The starting design was a 123-residue nanobody (VHH) modelled against a largely β-stranded surface of the ATP synthase epsilon chain from Hyphomicrobiales. All structures and outcomes described here are predictions from a structural model, plausible but not verified by measurement.

Target sequence: MATVPLELVAPERLLFSGDVASVILPSVAGEMQVMPGHAPVIAVLEPGIITIDSGAGSSQRLFVRGGLAEIRPDNISILADYAVPVAELSPEVLDVEITSVETLVASATSDAGRMAASTRLMRLTELRMQVLR

Starting nanobody sequence: QVQLVETGGGLVQAGGSLRLSCAASGSISSIRGMGWFRQAPGKEREFVATILLLSGNTYYADSVKGRFTISRDNGKNMVYLQMHSLKPEDTAIYYCAAGRVVTENFEENVDYWGQGTQVTVSS

This is the structural model for those sequences.
């Protein structure tokens, strides 16, 4: 089973360090899946869920507010502005994020910007419903 | 299989310093973090410090922050715990720990433990 080392950190938080089979990132350019040997790229992250697949049927889900992913064929480094495991999310945290994105939708000056913000809002709203469960 | 061997324990007076070492051998290429835990007589084992082997980022328990420093050798198979300003409360068996996955709750992800080394701080 092919794997690649992943480190995901936020200020003063040790979110994940280990080998992974894949990671799914909420990139500003669209959701992307990264696997071992992926071509070098720097991805800017938007608010959303990082899904980590370590292989053998286990996965971990982390909310990130934003950040940067440096992807190389032999390692992945993610520096998040704010991140927590999805299990630790609260409605209050998500309501702050939703309000922020609602403001972006309302203030967008281009169709592309408004559509991107609306997509973020849809995804956050879906997550908010999951947290209520 | 990974083997962890601690050295550097001993007896020291309060206010003194010690440096613990942990040597890792075996299948170490998959190890992503190494750290130290300690267990005082009659107490549960507690986290002391950890270092991520890819980035070198370090994390400390509040009780040792500012007094202890975790670091690593260039080959990533040696980890050190430099202890300064030692107190009688630091008296414990210190265990080296290593894991293939490291998260905020590192103890749950520890795959390998050392045998431990005694640190005794006299007043």
């Amino acid at each position: 089973m092919a794997t690649v080392p992943l480190e995901l950190v936020a200020p003063e938080r040790l979110l994940f360090s280990g080998d992974v089979a894949s990671v799914i990132l909420p990139s500003v350019a669209g959701e992307m899946q990264v696997m071992p040997g992926h071509a070098p790229v720097i991805a800017v992250l938007e608010p959303g869920i990082i899904t980590i697949d370590s292989g053998a049927g286990s996965s971990q889900r982390l909310f990130v507010r934003g950040g940067l992913a440096e992807i190389r064929p032999d390692n992945i480094s993610i520096l998040a502005d704010y991140a927590v495991p999805v299990a630790e999310l609260s409605p209050e945290v998500l309501d702050v994020e939703i309000t922020s994105v609602e403001t972006l939708v309302a203030s967008a000056t281009s169709d592309a910007g408004r559509m991107a913000a609306s997509t973020r809002l849809m995804r956050l709203t879906e997550l908010r419903m999951q947290v209520l469960r | 299989q990974v083997q962890l061997v601690e050295t550097g324990g001993g007896l020291v007076q309060a206010g003194g310093s010690l440096r613990l070492s942990c040597a890792a051998s075996g299948s170490i290429s998959s190890i992503r973090g190494m750290g130290w835990f300690r267990q005082a007589p009659g107490k549960e084992r507690e986290f002391v410090a950890t270092i991520l082997l890819l980035s070198g980022n370090t994390y400390y328990a509040d009780s040792v922050k500012g007094r202890f420093t975790i670091s690593r050798d260039n080959g990533k198979n040696m980890v050190y715990l430099q202890m300064h300003s030692l107190k009688p409360e630091d008296t414990a068996i210190y265990y080296c720990a290593a894991g293939r996955v490291v998260t905020e709750n590192f103890e749950e992800n520890v795959d390998y433990w050392g045998q431990g080394t005694q640190v005794t701080v006299s007043s």

Numbering runs sequentially along each chain, without an antibody scheme, and all edits were to the binder. In CDR1, R32 formed a salt bridge with target D19 and lay against P5, S17 and G18. In CDR2, L52 rested on target E7, L14 and S17, L54 contacted target E7, S55 hydrogen-bonded to that glutamate, and Y59 covered target E12, R13 and L14.

In CDR3, V101 met target F16, V102 met target L14, and T103 met target L15 and F16. The backbones of V102 and E104 hydrogen-bonded to those of target S17 and L14, respectively. E104 also formed a salt bridge with target R13, while sitting near the like charge of target E88.

Round 1 made T103->I + E104->L, and the predicted call was far worse. The model could no longer place the binder with confidence. Both edits replaced polar CDR3 side chains with hydrocarbon, and leucine cannot form the salt bridge with target R13, although neither edit's share of the loss was isolated.

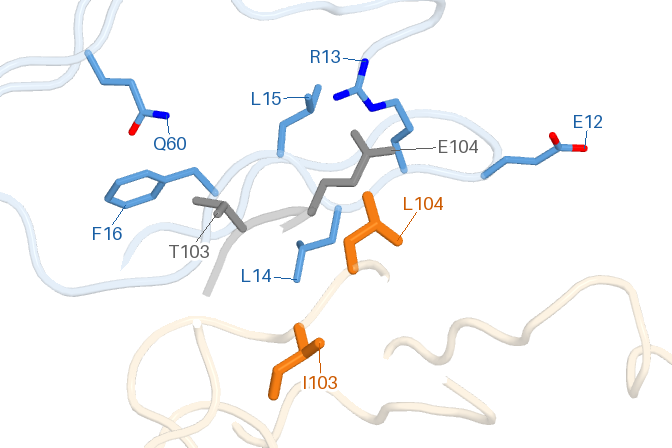
T103->I + E104->L beside target R13, L14, L15 and F16, with old side chains gray, new ones orange and target residues blue. In every panel, a dashed line is a polar contact in that particular model; the discussion ignores those that don't recur across predictions.

After L54->I + N57->R + E104->D in round 2, the binder was predicted to bind tighter, and this design became the current lead. D104 kept the salt bridge and backbone bond, settled against target R13 and L14, and added a hydrogen bond to the L14 backbone. The shorter acid also no longer sat near target E88, which may have eased repulsion. Binder R57 firmed up a marginal contact with target V9, whereas I54 only grazed target P5, E7 and N75. Some packing with target P5, R13 and F16 was lost elsewhere. Aspartate offered a plausible explanation, but the gain belonged to the edits jointly.

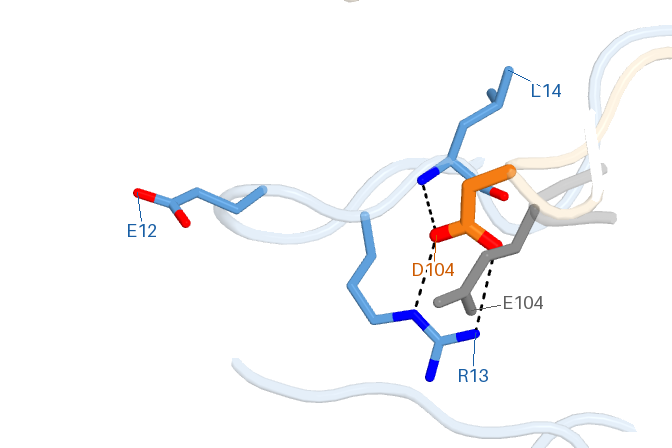
E104->D beside target E12, R13 and L14.

In round 3, V102->L + T103->L + D104->Y greatly decreased the binder's predicted affinity. L102 retained the backbone bond to target S17, while L103 moved from target L15 to F16 and Q60. Y104 lost the salt bridge, switched its backbone bond from target L14 to L15, and lay against L15, P85 and E88. These new contacts apparently could not replace the charge pair and the earlier backbone alignment.

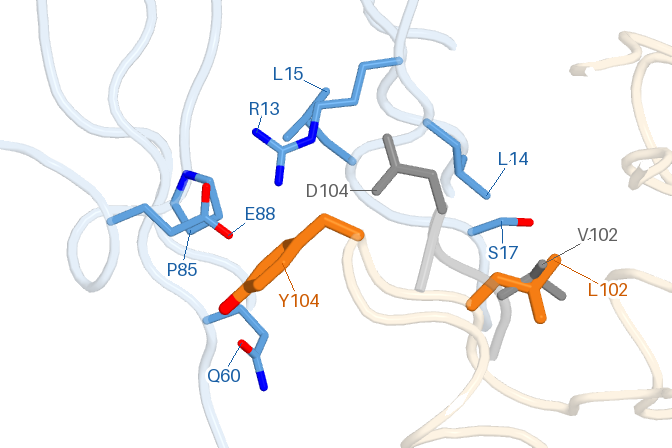
V102->L + D104->Y among target R13, L14, L15, S17, P85 and E88.

With I54->Q + Y59->L + T103->L in round 4, the binder was expected to bind much less tightly. Q54 contacted target E7 and L59 met target E12 and L14, but L103 left target L15 for Q60. The unedited D104 lost its packing and its added hydrogen bond with target L14, suggesting that the disturbance spread along CDR3.

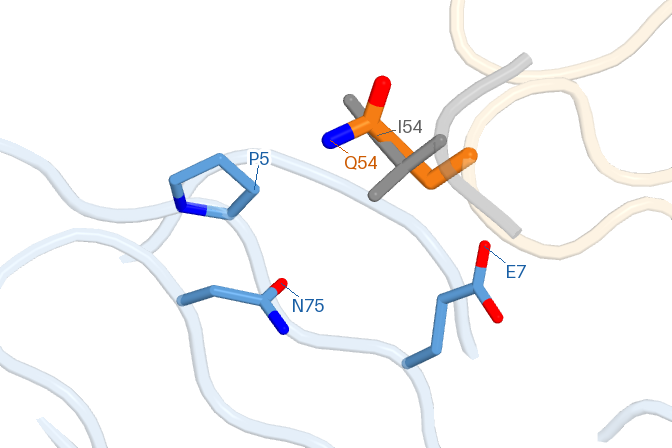
I54->Q beside target P5, E7 and N75.

For R57->N + T103->I in round 5, the computed verdict was far worse. R57 had rested on target V9 and T103 on target L15, but the variant had no reliable placement. Isoleucine keeps threonine's branching while trading its hydroxyl for a larger nonpolar group, which this site may accommodate poorly.

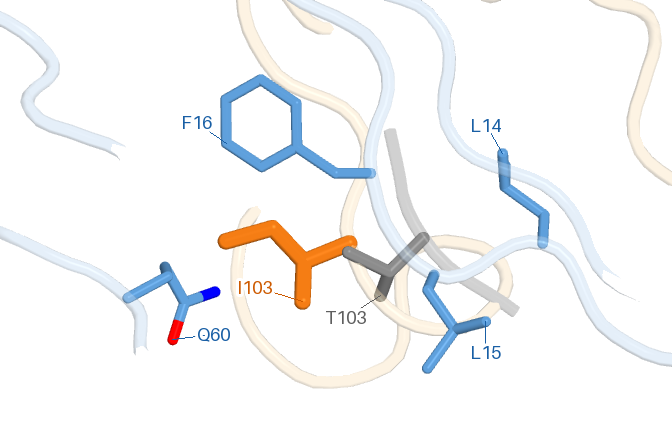
T103->I beside target L14, L15, F16 and Q60.

After S30->H + S55->Y + Y59->L in round 6, the binder was predicted to bind far more loosely. No trustworthy complex emerged. S30 had only brushed target D19 and Y59 had covered target L14, while S55 had hydrogen-bonded to target E7. Tyrosine carries its hydroxyl much farther from the backbone than serine does and may have been unable to preserve that arrangement.

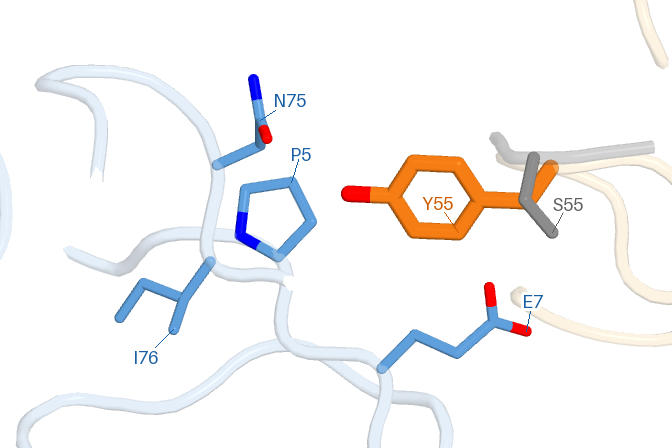
S55->Y beside target P5, E7, N75 and I76.

Round 7's R32->N + I54->Y + T103->V sharply lowered the modelled affinity. The binding geometry became uncertain, so new contacts could not be assigned. Short, neutral asparagine could not reproduce the salt bridge from R32 to target D19, though added bulk at binder position 54 or the missing hydroxyl at 103 may also have mattered.

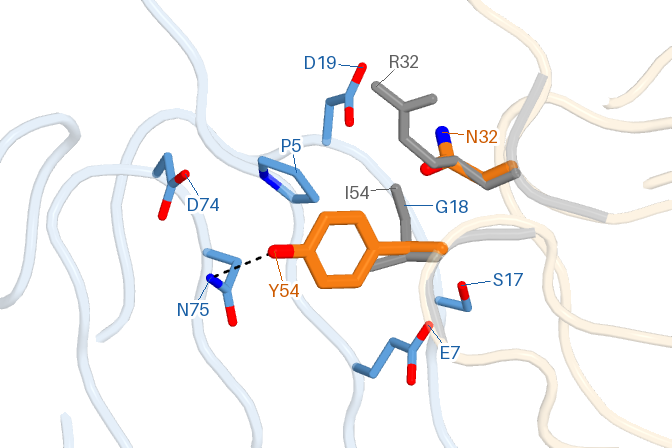
R32->N + I54->Y near target P5, E7, G18 and D19.

With R100->K + T103->V in round 8, the binder was expected to bind less tightly. K100, like the arginine before it, only skimmed target S17, G18 and D19. V103 loosened the contact with target L15, despite being close to threonine in size. D104 lost its packing and added hydrogen bond and approached the like charge of target E88. New contacts from Y59 to target V9 and R13 apparently did not compensate.

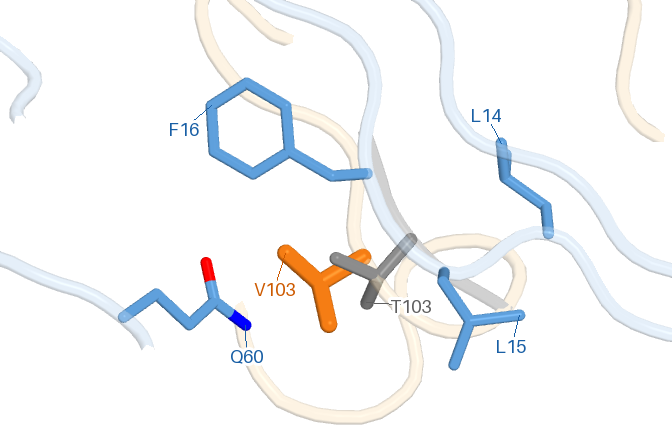
T103->V beside target L14, L15, F16 and Q60.

Round 9 made V101->L + V102->F, and the predicted call was much worse. L101 still met target F16 and F102 kept the backbone bond to target S17, but the packing between position 102 and target L14 disappeared. Compact valines may fit better here, although this modest contact change did not fully explain so large a drop.

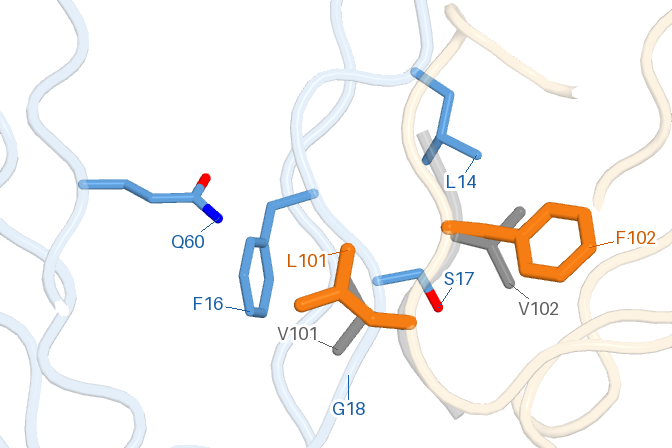
V101->L + V102->F beside target L14, F16 and S17.

After I54->G + Y59->L + T103->L in round 10, binding was predicted to be far looser. G54 had little contact with target E7, L59 stayed on target L14, and L103 shifted from target L15 to F16. Binder V102 also came away from target L14. Gains elsewhere did not offset this: binder T50 reached target L14, R57 hydrogen-bonded to the backbone of target A10, and K65 formed a salt bridge with target E12. Peripheral contacts seemed to count for less than the seating of CDR3.

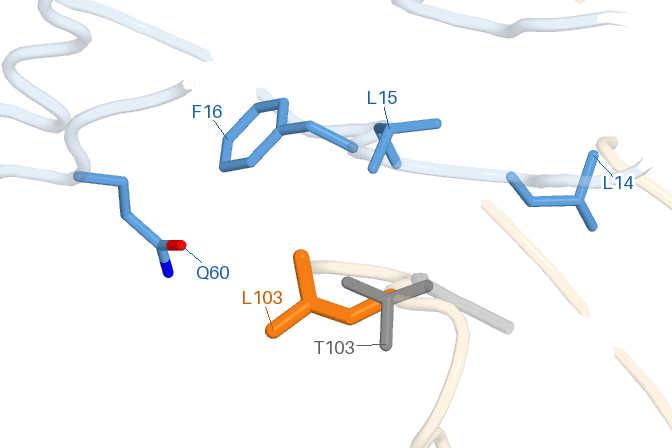
T103->L beside target L14, L15, F16 and Q60.

In round 11, R57->N + G99->R + T103->I greatly reduced the computed affinity. The model found no dependable orientation for the binder. G99 had made no steady target contact, and arginine there did not rescue the pair from round 5, which altered the residues facing target V9 and L15.

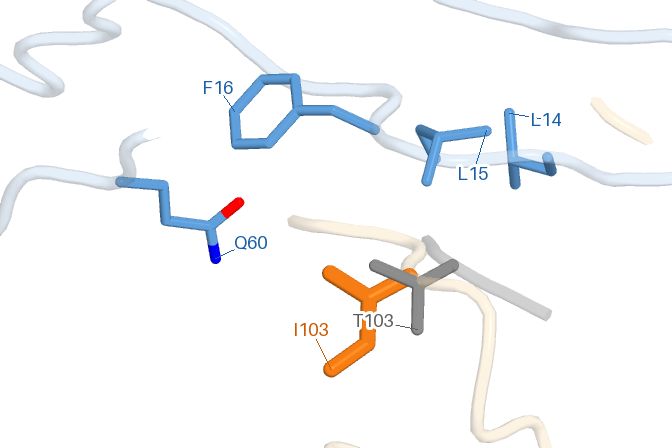
T103->I near target L14, L15, F16 and Q60.

With R57->N + G99->Y in round 12, the binder was expected to bind more tightly, and both edits were carried into the current lead. N57 gave up the packing with target V9 and only brushed E7, while Y99, like glycine, made no consistent contact. Elsewhere, I54 settled onto target P5 and G18, and L52 lost target E7. Tyrosine may have acted indirectly by restricting CDR3, but the edited residues' own contacts did not explain the gain. Because R57->N was tolerated here, T103->I became the likelier cause of the losses in rounds 5 and 11.

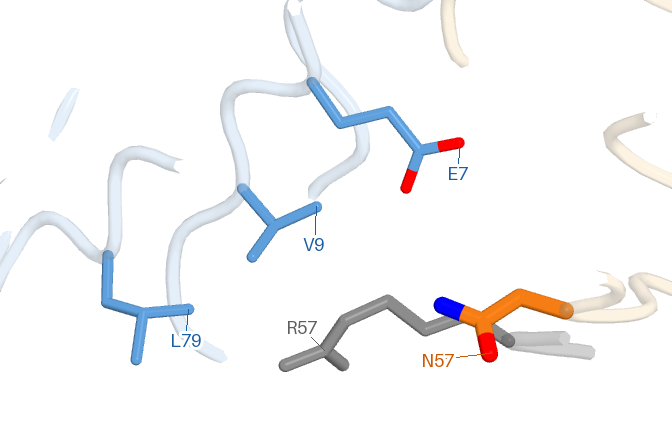
R57->N beside target E7, V9 and L79.

For I54->R + T103->I + D104->E in round 13, the computed verdict was far worse than the current lead. The complex could not be modelled with confidence. I54 had lain against target P5, E7 and G18, where a long, charged arginine may fit poorly. Glutamate at binder position 104 had supported an interface in the starting design, so it was unlikely to be the sole cause.

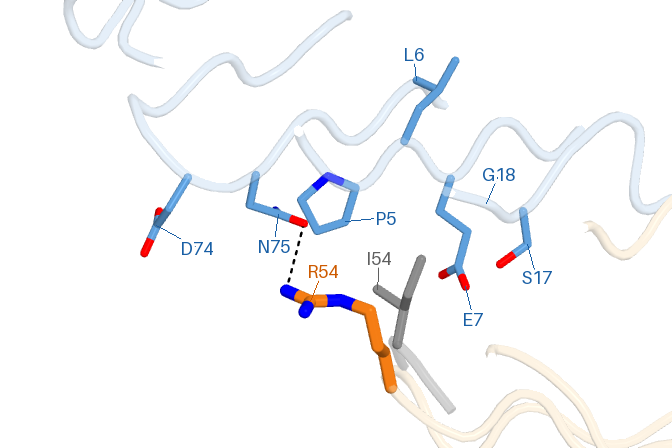
I54->R among target P5, E7, G18, D74 and N75.

After I54->R + Y99->R + T103->I in round 14, the binder was predicted to bind much more loosely. Its placement was again uncertain, even with D104 retained. The acid alone thus seemed insufficient once Y99 and the side chains facing target P5 and L15 had been replaced.

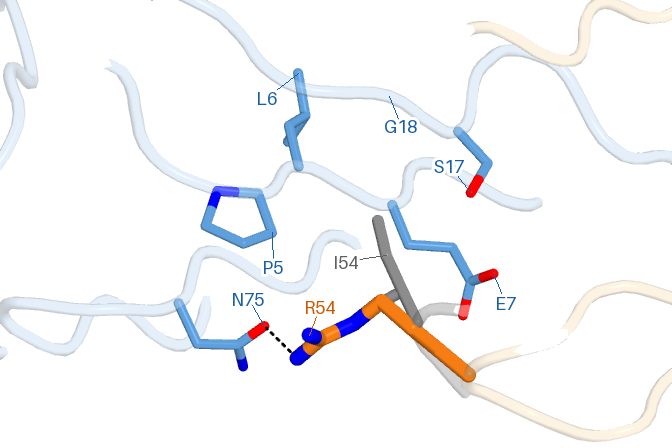
I54->R beside target P5, E7, S17 and G18.

Round 15's T103->S + D104->T steeply decreased the predicted affinity. No convincing bound arrangement remained. Serine kept the hydroxyl of T103 but lacked its methyl group, which may have helped it rest on target L15. Threonine at 104 was polar but had no charge to pair with target R13, suggesting that polarity alone was not enough at these positions.

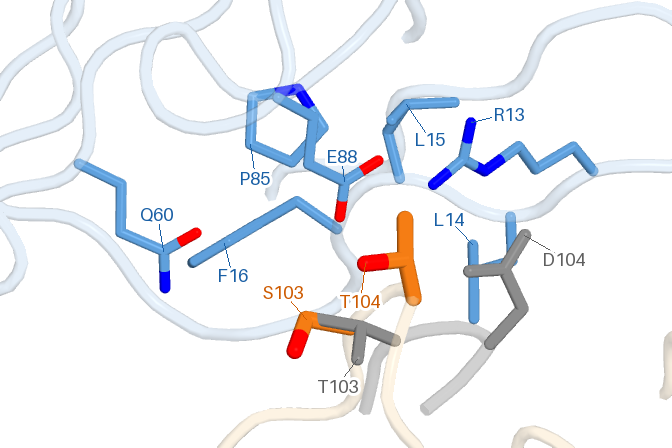
T103->S + D104->T beside target R13, L14, L15 and F16.

With I54->R + V102->L + D104->L in round 16, the binder was expected to bind far less tightly. The model did not settle on a binding mode, although T103 was intact. Leucine resembles aspartate in shape but offers neither a charge for target R13 nor a side-chain hydrogen bond. The longer side chains at binder positions 54 and 102 may have added to the loss.

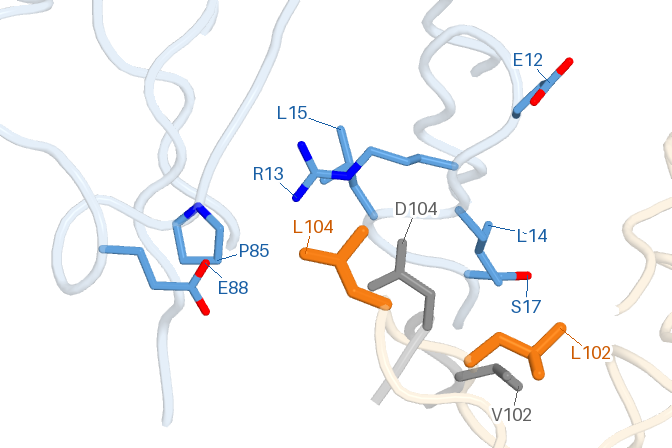
V102->L + D104->L near target R13, L14, L15 and S17.

Round 17 made I54->Y + D104->I + F106->L, and the predicted call was far worse. The new interface could not be reliably defined. F106 had only grazed target L14, so losing the charge pair with target R13, or crowding target P5 and G18 with tyrosine, seemed the likelier explanation.

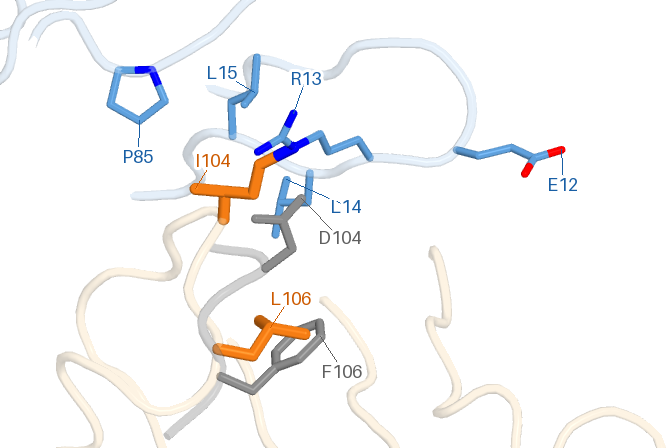
D104->I + F106->L beside target E12, R13, L14 and L15.

The best design overall was the lead from round 12, which differed from the start by L54->I + G99->Y + E104->D, position 57 having returned to asparagine. It was predicted to bind far better than the starting nanobody, through a confidently modelled interface.

Final nanobody sequence: QVQLVETGGGLVQAGGSLRLSCAASGSISSIRGMGWFRQAPGKEREFVATILLISGNTYYADSVKGRFTISRDNGKNMVYLQMHSLKPEDTAIYYCAAYRVVTDNFEENVDYWGQGTQVTVSS

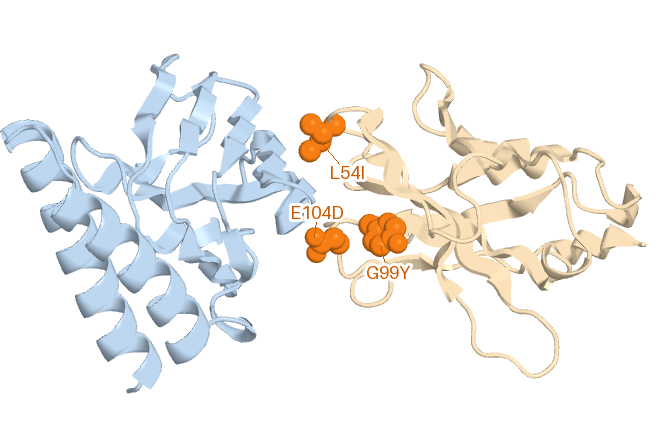
The whole final complex, with the target pale blue, the binder pale orange and side chains that differ from the start as orange spheres.

Against this target, the predictions favored a CDR3 that paired its backbone with target L14 and S17 and carried compact side chains: valines at 101 and 102 against target F16 and L14, threonine at 103 against target L15, and an acid at 104, aspartate in the best design, for target R13. Outside CDR3, they favored arginine at 32 for target D19, a small hydrogen-bonding serine at 55 for target E7, leucine at 52 and tyrosine at 59 over target L14, and an aliphatic residue at 54 beside target P5 and G18. Tyrosine at 99 accompanied a gain without steady contact, and arginine at 57 was dispensable.

The predictions disfavored every combination that removed the acid at 104, replaced T103, enlarged the CDR3 valines, or put arginine, tyrosine, glutamine or glycine at 54. Because edits always came in groups, these preferences at individual positions remain inferences.